Mutating an antibody Fv against an excisionase-family DNA binding domain

The target's only cysteine sits on a helix, with a glutamate, a glycine and an isoleucine close by, in the patch this antibody Fv is modelled against. The target is an excisionase-family DNA binding domain-containing protein from Alphaproteobacteria, possibly just one domain of it. All structures and binding effects here are model predictions, not experimental findings.

Target sequence: MRKQTDVGALQALLSLAEVCGILRLSPKTLQRRIAAGELPVIRDGRRVHVLPADLQRYIAARRSQ

Starting Fv: VH: QVQLVQSGAEVKKPGSSVKVSCKASGGSIRNLAISWVRQAPGQGLEWMGWIIRLFGVTNYAQKFQGRVIITADESSNTAYMELNSLKSEDTAVYYCAKGTFFSSPTSGKSLSFALLIWGQGTMVTVSS VL: DIVLTQTPLSLPVSLGDQASISCRSSQSVEFDDGSNLVHWYLQKPGQSPKLLIYKVSNRASGVPDRFSGSGSGTDFTLKISRVEAEDLGVYFCSQFSHSSPITFGAGTKLELK

The predicted pose of the binder on its target:
């Protein structure tokens, strides 16, 4: 079956607000996970973004527990 | 452009279940946040839950937890909402709607879960 | 869940009037970065809702510039500078936050006097 990288996902990022919504986490909890190195982020000045692939890996890791 | 086409109207008895389908065309359901929203006659909008197939995430509104099952099938590009133990107050039009959460660093455009594209709605009537 | 209170519930107007619709949330929906995930929809009779404004003040594609949105924190407003017949229908605000699923206001019916 085809393995297709989502071209849109490669060029798109998630805001921390969007990640909070997807994971149903408070901003404080998400910040602790980021500080602990559990979820990689991209920092651009004051703005912080998350790559969809990194979020996928984060979610997958927690399911295997 | 993505379009969402829903299954036809249904009449159900109390205690039974309904499963409404929402077929996407013009894009893959994998990359969409598909929400289900209902509207009882003459009433407002009530969000039931969503599925984001890309992340394997499903969230339900607390009111529907335990009665609603939202799924998505990539091979048919179709999302489903099943509501169990139907009551007369479940009589409503059920909508599926596409939201998005992606933005580009260069464009800055993000709909941040705004429900951009809506299906035509499916009337579900629950009566004795 | 965050409750959105819309006022008024019914707004009778004449064509050409300015209209203003309020949406107040039971708690702040503002994120640390100043963003507010508050959206506005119009539902015309017999139709599905249609997105008008996303993230407080951004018009969706094809929405005329007579529509504007503003607000932050708990208070949000939709304004129509000159009401036209195609603007009649029910307006809903919605919110998304980490502490609540998507919720909607009860709606504001914009109708002719």
């Amino acid at each position: 079956m085809r393995k297709q990288t989502d071209v849109g996902a490669l060029q798109a990022l998630l805001s921390l607000a969007e990640v909070c919504g997807i994971l149903r986490l408070s901003p404080k909890t998400l910040q602790r996970r980021i500080a602990a190195g559990e979820l990689p982020v991209i920092r651009d000045g004051r703005r912080v973004h998350v790559l969809p692939a990194d979020l996928q890996r984060y979610i997958a890791a927690r399911r295997s527990q | 452009q993505v379009q969402l086409v829903q299954s036809g109207a249904e009449v159900k008895k109390p205690g039974s279940s309904v499963k409404v389908s929402c077929k996407a065309s013009g894009g893959s359901i994998r990359n969409l946040a598909i929400s289900w929203v209902r509207q009882a006659p003459g009433q407002g909008l009530e969000w039931m839950g969503w599925i984001i197939r890309l992340f394997g995430v499903t969230n339900y509104a607390q009111k529907f937890q335990g009665r609603v099952i939202i799924t998505a099938d990539e091979s048919s590009n179709t999302a489903y909402m099943e509501l169990n133990s139907l009551k007369s107050e479940d009589t409503a039009v059920y909508y599926c709607a596409k939201g998005t959460f992606f933005s580009s660093p260069t464009s800055g455009k993000s709909l941040s879960f705004a429900l951009l594209i809506w299906g035509q709605g499916t009337m579900v009537t629950v009566s004795s | 869940d965050i409750v959105l209170t819309q006022t008024p519930l019914s707004l009778p107007v004449s064509l050409g009037d300015q209209a203003s619709i309020s949406c107040r949330s039971s708690q702040s929906v503002e994120f640390d970065d100043g963003s507010n995930l508050v959206h506005w929809y119009l539902q015309k009779p017999g139709q599905s809702p249609k997105l008008l404004i996303y993230k407080v003040s951004n018009r969706a594609s094809g929405v005329p510039d007579r529509f504007s949105g503003s607000g932050s924190g708990t208070d949000f407003t939709l304004k129509i500078s000159r009401v036209e017949a195609e603007d009649l229908g029910v307006y809903f605000c919605s919110q998304f936050s980490h502490s609540s699923p998507i919720t909607f206001g009860a709606g504001t019916k914009l109708e002719l006097k």

Binder residues carry HC or LC for heavy or light chain and are numbered sequentially along each chain; all other residues are the target's. Each design is made from, and compared with, the best one so far, called the parent.

At the start, the HC CDR-H2 loop lies against target Ile22 and the helix running from Pro52 toward Arg63. CDR-H3 covers the stretch from Ala12 to Ile22, and the LC loops meet Ala17, Gly21 and the segment from Arg24 to Pro27.

The first design changes HC leucine 54 to tyrosine, and predicted binding is enhanced. In CDR-H2, the leucine packs against target Gln56 and hydrogen bonds to it through the backbone. Tyrosine keeps both contacts and also reaches Pro52. Aromatic rings sit well against proline, which may outweigh the loss of a hydrogen bond from HC Ser103 to the Leu13 backbone. This becomes the parent.

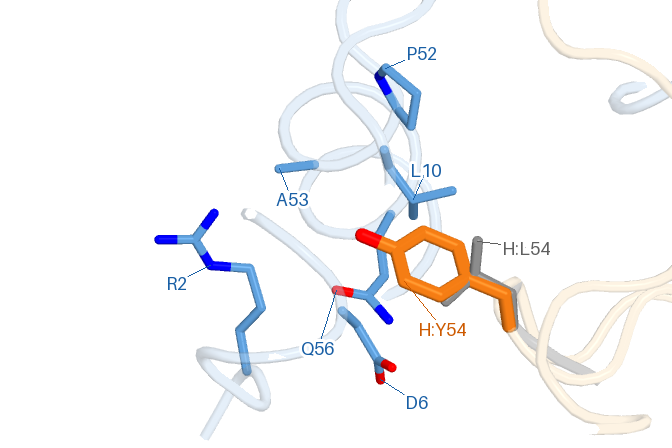
HC leucine 54 to tyrosine near target Pro52, Ala53 and Gln56, with the old side chain gray, the new one orange and target residues blue. Dashes in these pictures mark polar contacts in a single prediction; only those that persist from model to model count as bonds in the text.

If the parent is given HC phenylalanine 55 to asparagine and HC phenylalanine 101 to tryptophan, it is expected to bind less strongly. HC Phe55 lies among target Ile22, Pro52, Leu55, Gln56 and Ile59, while HC Phe101 in CDR-H3 touches Leu14. The variant has no reliable pose. A small polar amide seems a poor match for that mostly hydrophobic pocket, but either mutation could be responsible.

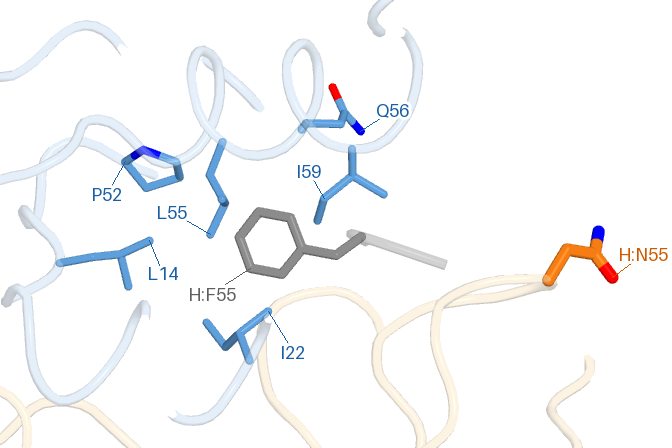
HC phenylalanine 55 to asparagine, laid onto the parent's pose, with target Ile22, Pro52, Leu55 and Ile59.

With HC phenylalanine 113 to threonine, predicted binding weakens sharply. This CDR-H3 ring rests against target Glu18, and the model cannot place the variant with confidence. Threonine is much shorter, so it probably fails to cover that face of the helix, and it may also support the loop less well.

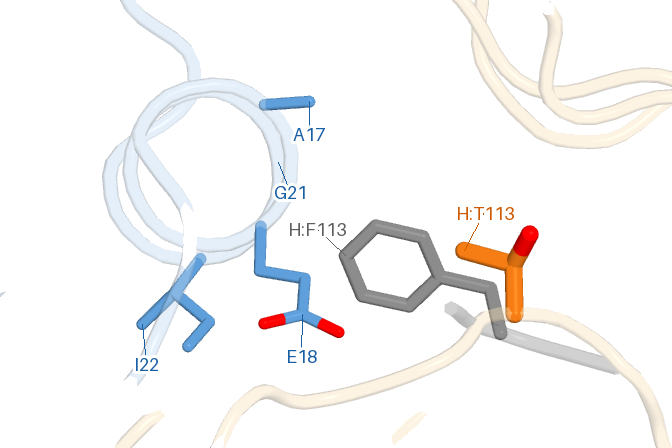
HC phenylalanine 113 to threonine, overlaid on the parent's pose, beside target Glu18, Gly21 and Ile22.

Next, HC arginine 30 to tyrosine is paired with HC tyrosine 54 to glycine. Modelled binding is diminished. HC Arg30, in CDR-H1, only grazes target Gln56, whereas HC Tyr54 covers Pro52 and Gln56. Losing that ring is a plausible cause, though there is no dependable pose to inspect and the two mutations are not separated here.

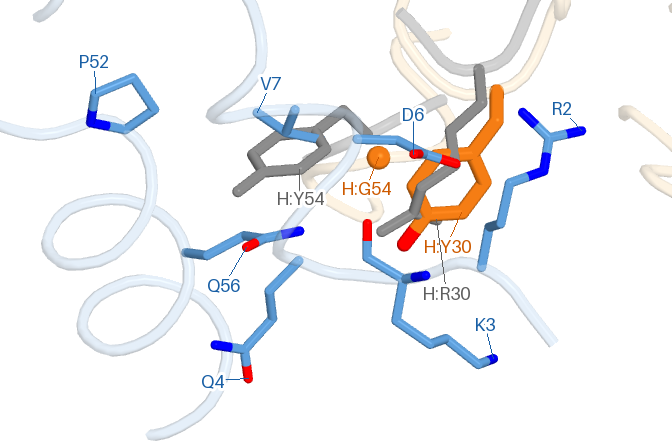
HC tyrosine 54 to glycine and HC arginine 30 to tyrosine, with target Pro52, Gln56 and N-terminal residues including Arg2.

Change LC phenylalanine 31 to alanine, and the Fv is predicted to bind less strongly. This CDR-L1 ring lies against target Ala17 and Pro27, both small and nonpolar. A methyl group is unlikely to span them, although the variant's position is too uncertain to confirm that.

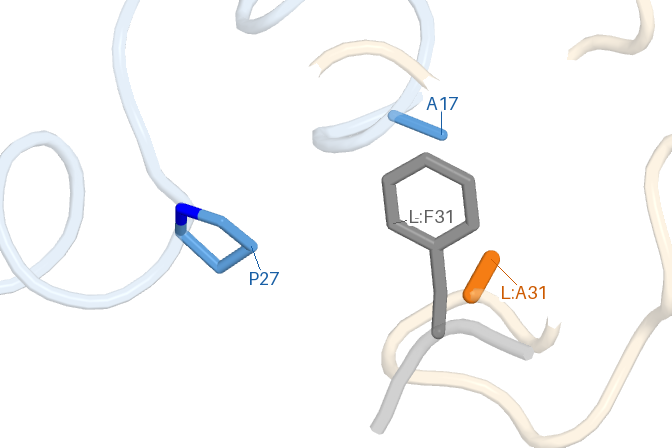
LC phenylalanine 31 to alanine, placed on the parent's pose, with target Ala17 and Pro27.

With HC phenylalanine 102 to methionine and LC histidine 98 to tyrosine, computed binding improves. In CDR-H3, methionine keeps the phenylalanine's contacts with target Ala12 and Pro52 but gives up Leu14. In CDR-L3, the histidine touches Ser26 and Pro27, and tyrosine extends this to Cys20 and Leu25. The larger ring looks well suited to those nonpolar neighbours, but the gain belongs to the pair. Both mutations go into the new parent.

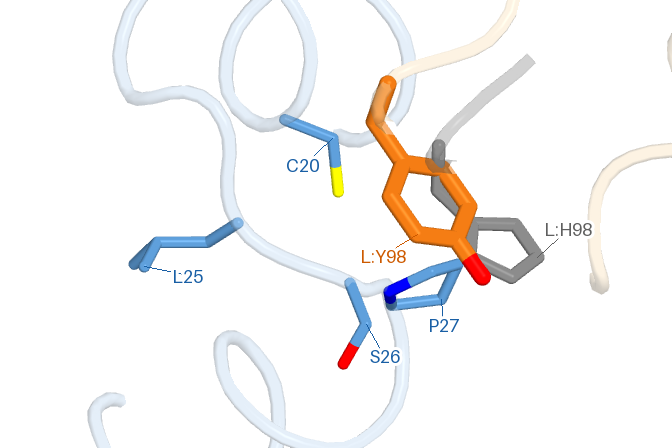
LC histidine 98 to tyrosine beside target Cys20, Leu25, Ser26 and Pro27.

The following design has HC glycine 56 to asparagine, which leaves predicted binding essentially unaffected. This CDR-H2 position hydrogen bonds to target Arg63 through its backbone, before and after. Asparagine tolerates many of the backbone shapes glycine adopts, which may explain the even trade. The parent keeps glycine.

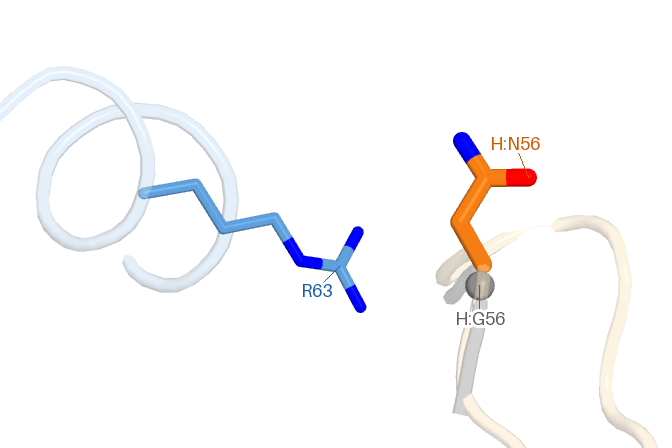
HC glycine 56 to asparagine next to target Arg63.

If LC tyrosine 98 goes to serine, the Fv is expected to bind less strongly. Serine still touches target Cys20 but loses Leu25, Ser26 and Pro27. That suggests the position needs enough side chain to reach from the helix across the adjoining loop.

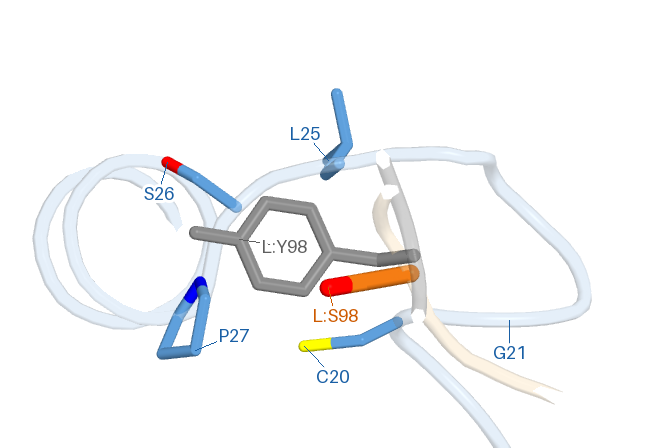
LC tyrosine 98 to serine, with target Cys20 and the stretch from Leu25 to Pro27.

With HC tyrosine 54 to leucine and HC methionine 102 to phenylalanine, both returns to the starting residue, modelled binding weakens. Leucine holds on to target Gln56 but loses Pro52 and Leu10, which the tyrosine also reaches in this parent. Phenylalanine adds Ala9 and Leu14 to the methionine's Ala12 and Pro52, yet the pair still falls short. This agrees with the earlier preference for HC Tyr54 and leaves the value of HC Met102 unsettled.

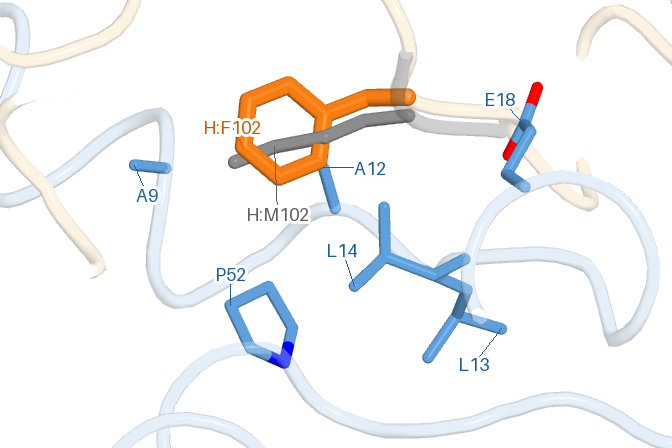
HC methionine 102 to phenylalanine among target Ala9, Ala12, Leu14 and Pro52.

Here the mutation is HC proline 105 to phenylalanine, and predicted binding is about the same. The CDR-H3 proline just brushes target Leu13, while phenylalanine packs against it. Backbone hydrogen bonds from LC Ser97 and LC Ser100 to Arg24 also appear. The contacts do not explain why this brings no gain, and the proline stays.

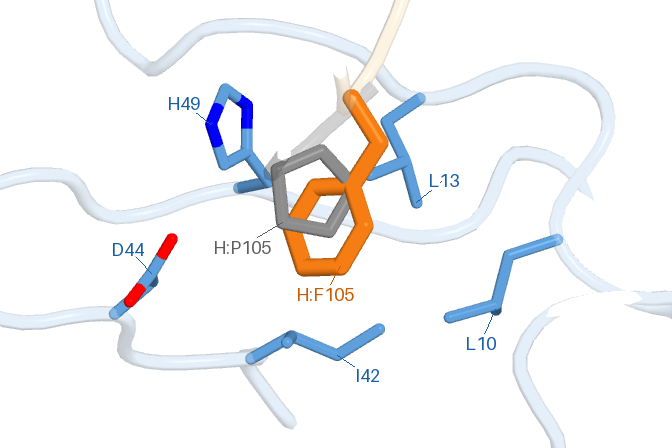
HC proline 105 to phenylalanine near target Leu10, Leu13 and Ile42.

Mutate HC valine 57 to phenylalanine, and the Fv is expected to bind far less strongly. The valine sits in CDR-H2, lightly touching target Ile22, Ile59 and Arg63, and no trustworthy pose emerges for its replacement. Light contact need not mean spare room: the ring may crowd the site, or the loop may depend on a compact, branched residue.

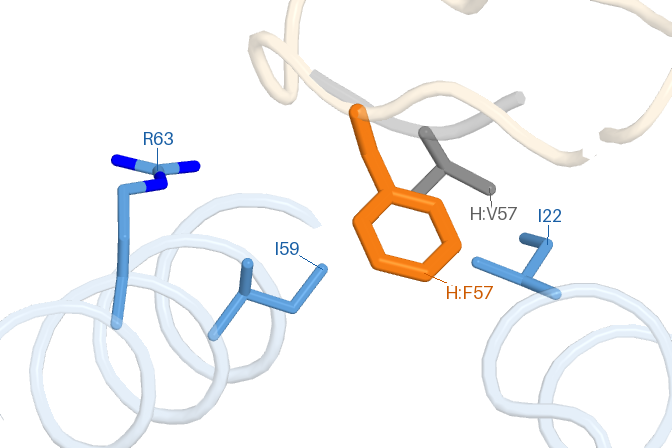
HC valine 57 to phenylalanine with target Ile22, Ile59 and Arg63.

With HC phenylalanine 55 to tryptophan, predicted binding drops steeply. Tryptophan retains target Ile22, Pro52, Leu55, Gln56 and Ile59, and adds Leu14 and a backbone hydrogen bond to Arg63. The contacts alone therefore cannot account for the loss. One possibility is that the pocket closely fits a plain phenyl ring and takes the bulkier, partly polar indole only at a cost.

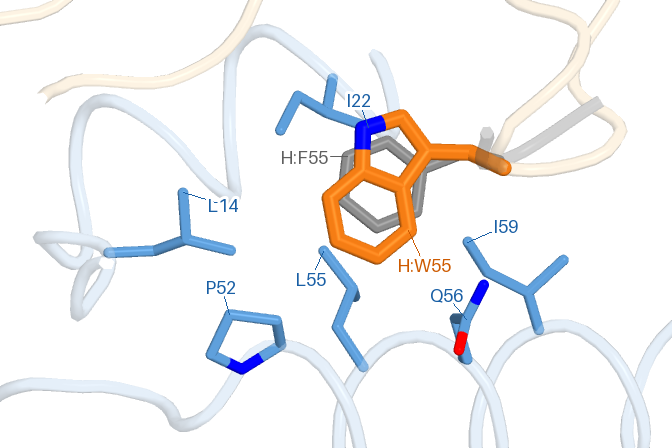
HC phenylalanine 55 to tryptophan among target Leu14, Ile22, Pro52, Leu55 and Ile59.

Another design combines HC valine 57 to glutamate with HC methionine 102 to tyrosine. Computed binding is greatly diminished, and the pose is unresolved. Glutamate might pair with target Arg63, but it would also bring charge next to Ile22 and Ile59. Tyrosine puts a polar-tipped ring where methionine meets Ala12 and Pro52. Either could hurt, though both replacements of HC Val57 are consistent with a need for something small and nonpolar.

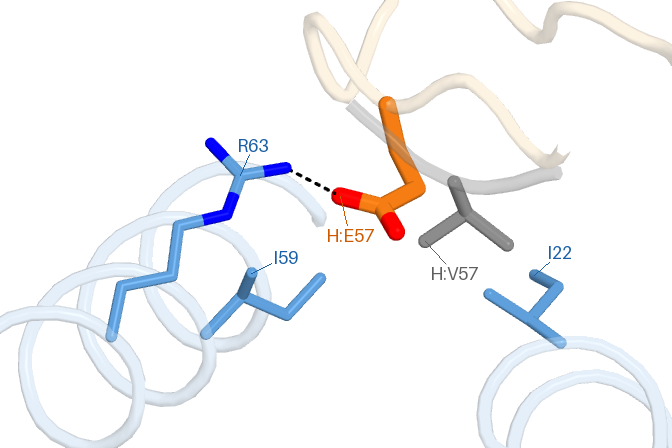
HC valine 57 to glutamate with target Ile22, Ile59 and Arg63.

If LC tyrosine 98 goes to tryptophan, the Fv is predicted to bind about as strongly. Tryptophan covers the same target residues, Cys20, Leu25, Ser26 and Pro27. Its backbone gains a hydrogen bond to Arg24, as do those of LC Ser97 and LC Ser100. This surface appears to accept either large aromatic, and the parent keeps tyrosine.

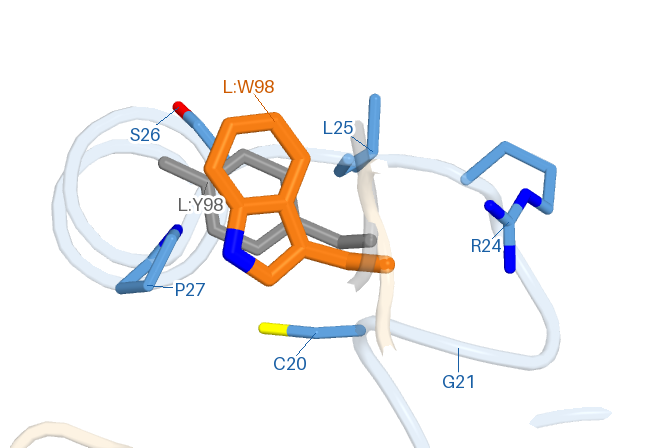
LC tyrosine 98 to tryptophan beside target Cys20, Arg24, Leu25, Ser26 and Pro27.

With HC tyrosine 54 to glycine, this time alone, modelled binding weakens greatly. No side chain remains to meet target Leu10, Pro52 and Gln56, and the variant cannot be positioned reliably. Glycine may loosen CDR-H2 as well. Together with the leucine result, this points to the ring as a real contributor in the model.

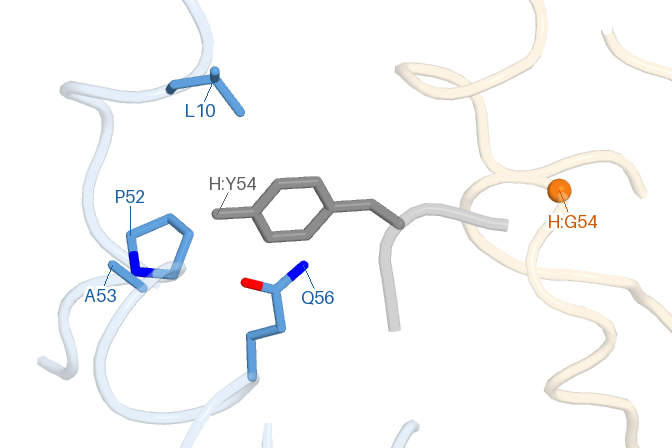
HC tyrosine 54 to glycine, superimposed on the parent's pose, with target Leu10, Pro52 and Gln56.

Now take HC glycine 27 to serine with HC phenylalanine 55 to tyrosine. Predicted binding is much diminished. HC position 27, in CDR-H1, has no steady target contact either way, and tyrosine touches the same pocket residues as phenylalanine, so the contacts offer no explanation. Burying a hydroxyl near target Ile22, Leu55 and Ile59 could be costly, but an effect of serine on loop shape cannot be excluded.

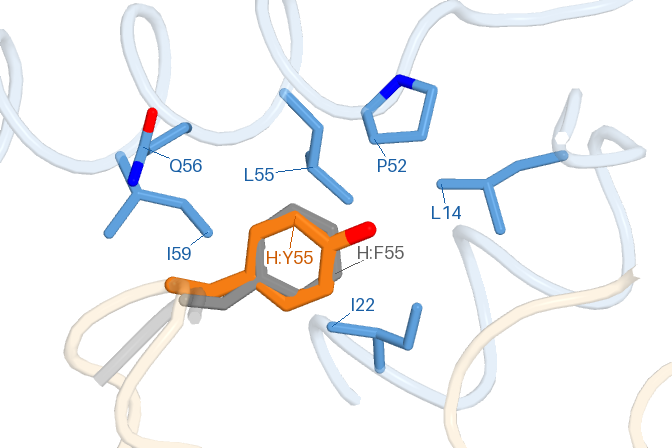
HC phenylalanine 55 to tyrosine among target Ile22, Pro52, Leu55, Gln56 and Ile59.

If the parent receives HC serine 112 to glycine, it is expected to bind more strongly. The CDR-H3 serine packs against target Glu18 and hydrogen bonds to it, while glycine makes a hydrogen bond through its backbone. Elsewhere, HC Trp50 gains contact with Ile22 and LC Asp32 with Pro27. Removing the side chain may let the loop settle more comfortably against the helix. This mutation is kept.

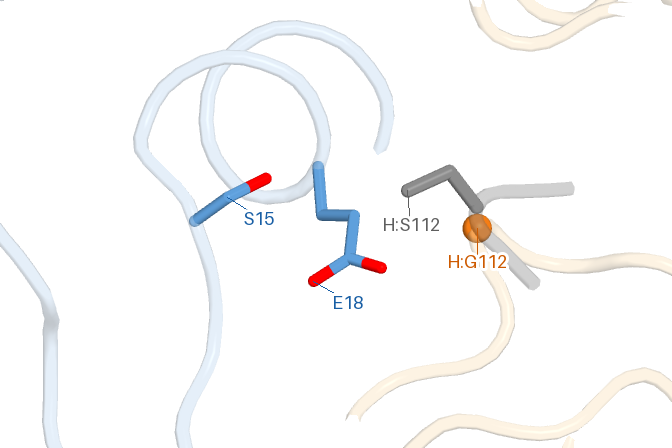
HC serine 112 to glycine near target Ser15 and Glu18.

That last design is the best overall, carrying HC Tyr54, HC Met102, HC Gly112 and LC Tyr98. It is predicted to bind far better than the starting Fv, with moderate confidence in the modelled interface.

Final Fv: VH: QVQLVQSGAEVKKPGSSVKVSCKASGGSIRNLAISWVRQAPGQGLEWMGWIIRYFGVTNYAQKFQGRVIITADESSNTAYMELNSLKSEDTAVYYCAKGTFMSSPTSGKSLGFALLIWGQGTMVTVSS VL: DIVLTQTPLSLPVSLGDQASISCRSSQSVEFDDGSNLVHWYLQKPGQSPKLLIYKVSNRASGVPDRFSGSGSGTDFTLKISRVEAEDLGVYFCSQFSYSSPITFGAGTKLELK

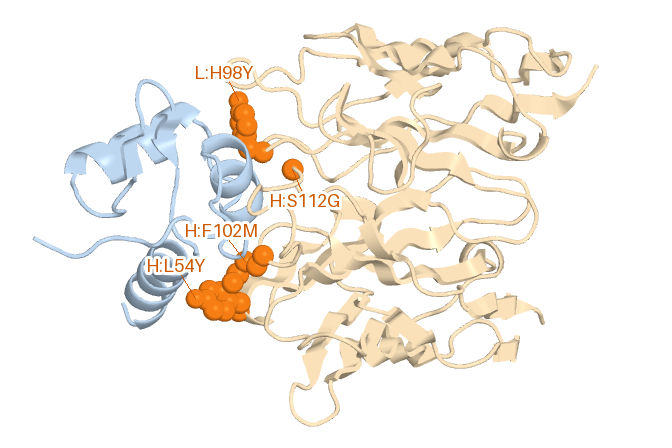
The whole final complex, with the target pale blue, the binder pale orange and side chains that differ from the start as orange spheres.

For this target, the predictions favor aromatic side chains on the nonpolar patches. HC 55 does best as phenylalanine in the pocket formed by target Leu14, Ile22, Pro52, Leu55, Gln56 and Ile59, with tyrosine at HC 54 covering Pro52 and Gln56. HC Phe113 suits the helix face at Glu18 and Ile22. On the LC side, they favor phenylalanine at 31 against Ala17 and Pro27, and tyrosine or tryptophan at 98 reaching from Cys20 to Pro27.

The polar target residues are met largely by binder backbone: Glu18 by HC Gly112, helped by HC Ser110, Arg63 by HC Gly56, and Arg24 by CDR-L3. HC 56 also tolerates asparagine and HC 105 phenylalanine. The case for HC Met102 remains open, since it is never tested alone and shows no steady contact in the final model.

The predictions argue against small residues at HC 54, HC 113, LC 31 and LC 98, and against extra bulk at HC 55 or HC 57. Polar groups at those last two positions also look unfavorable, though that evidence comes only from paired mutations.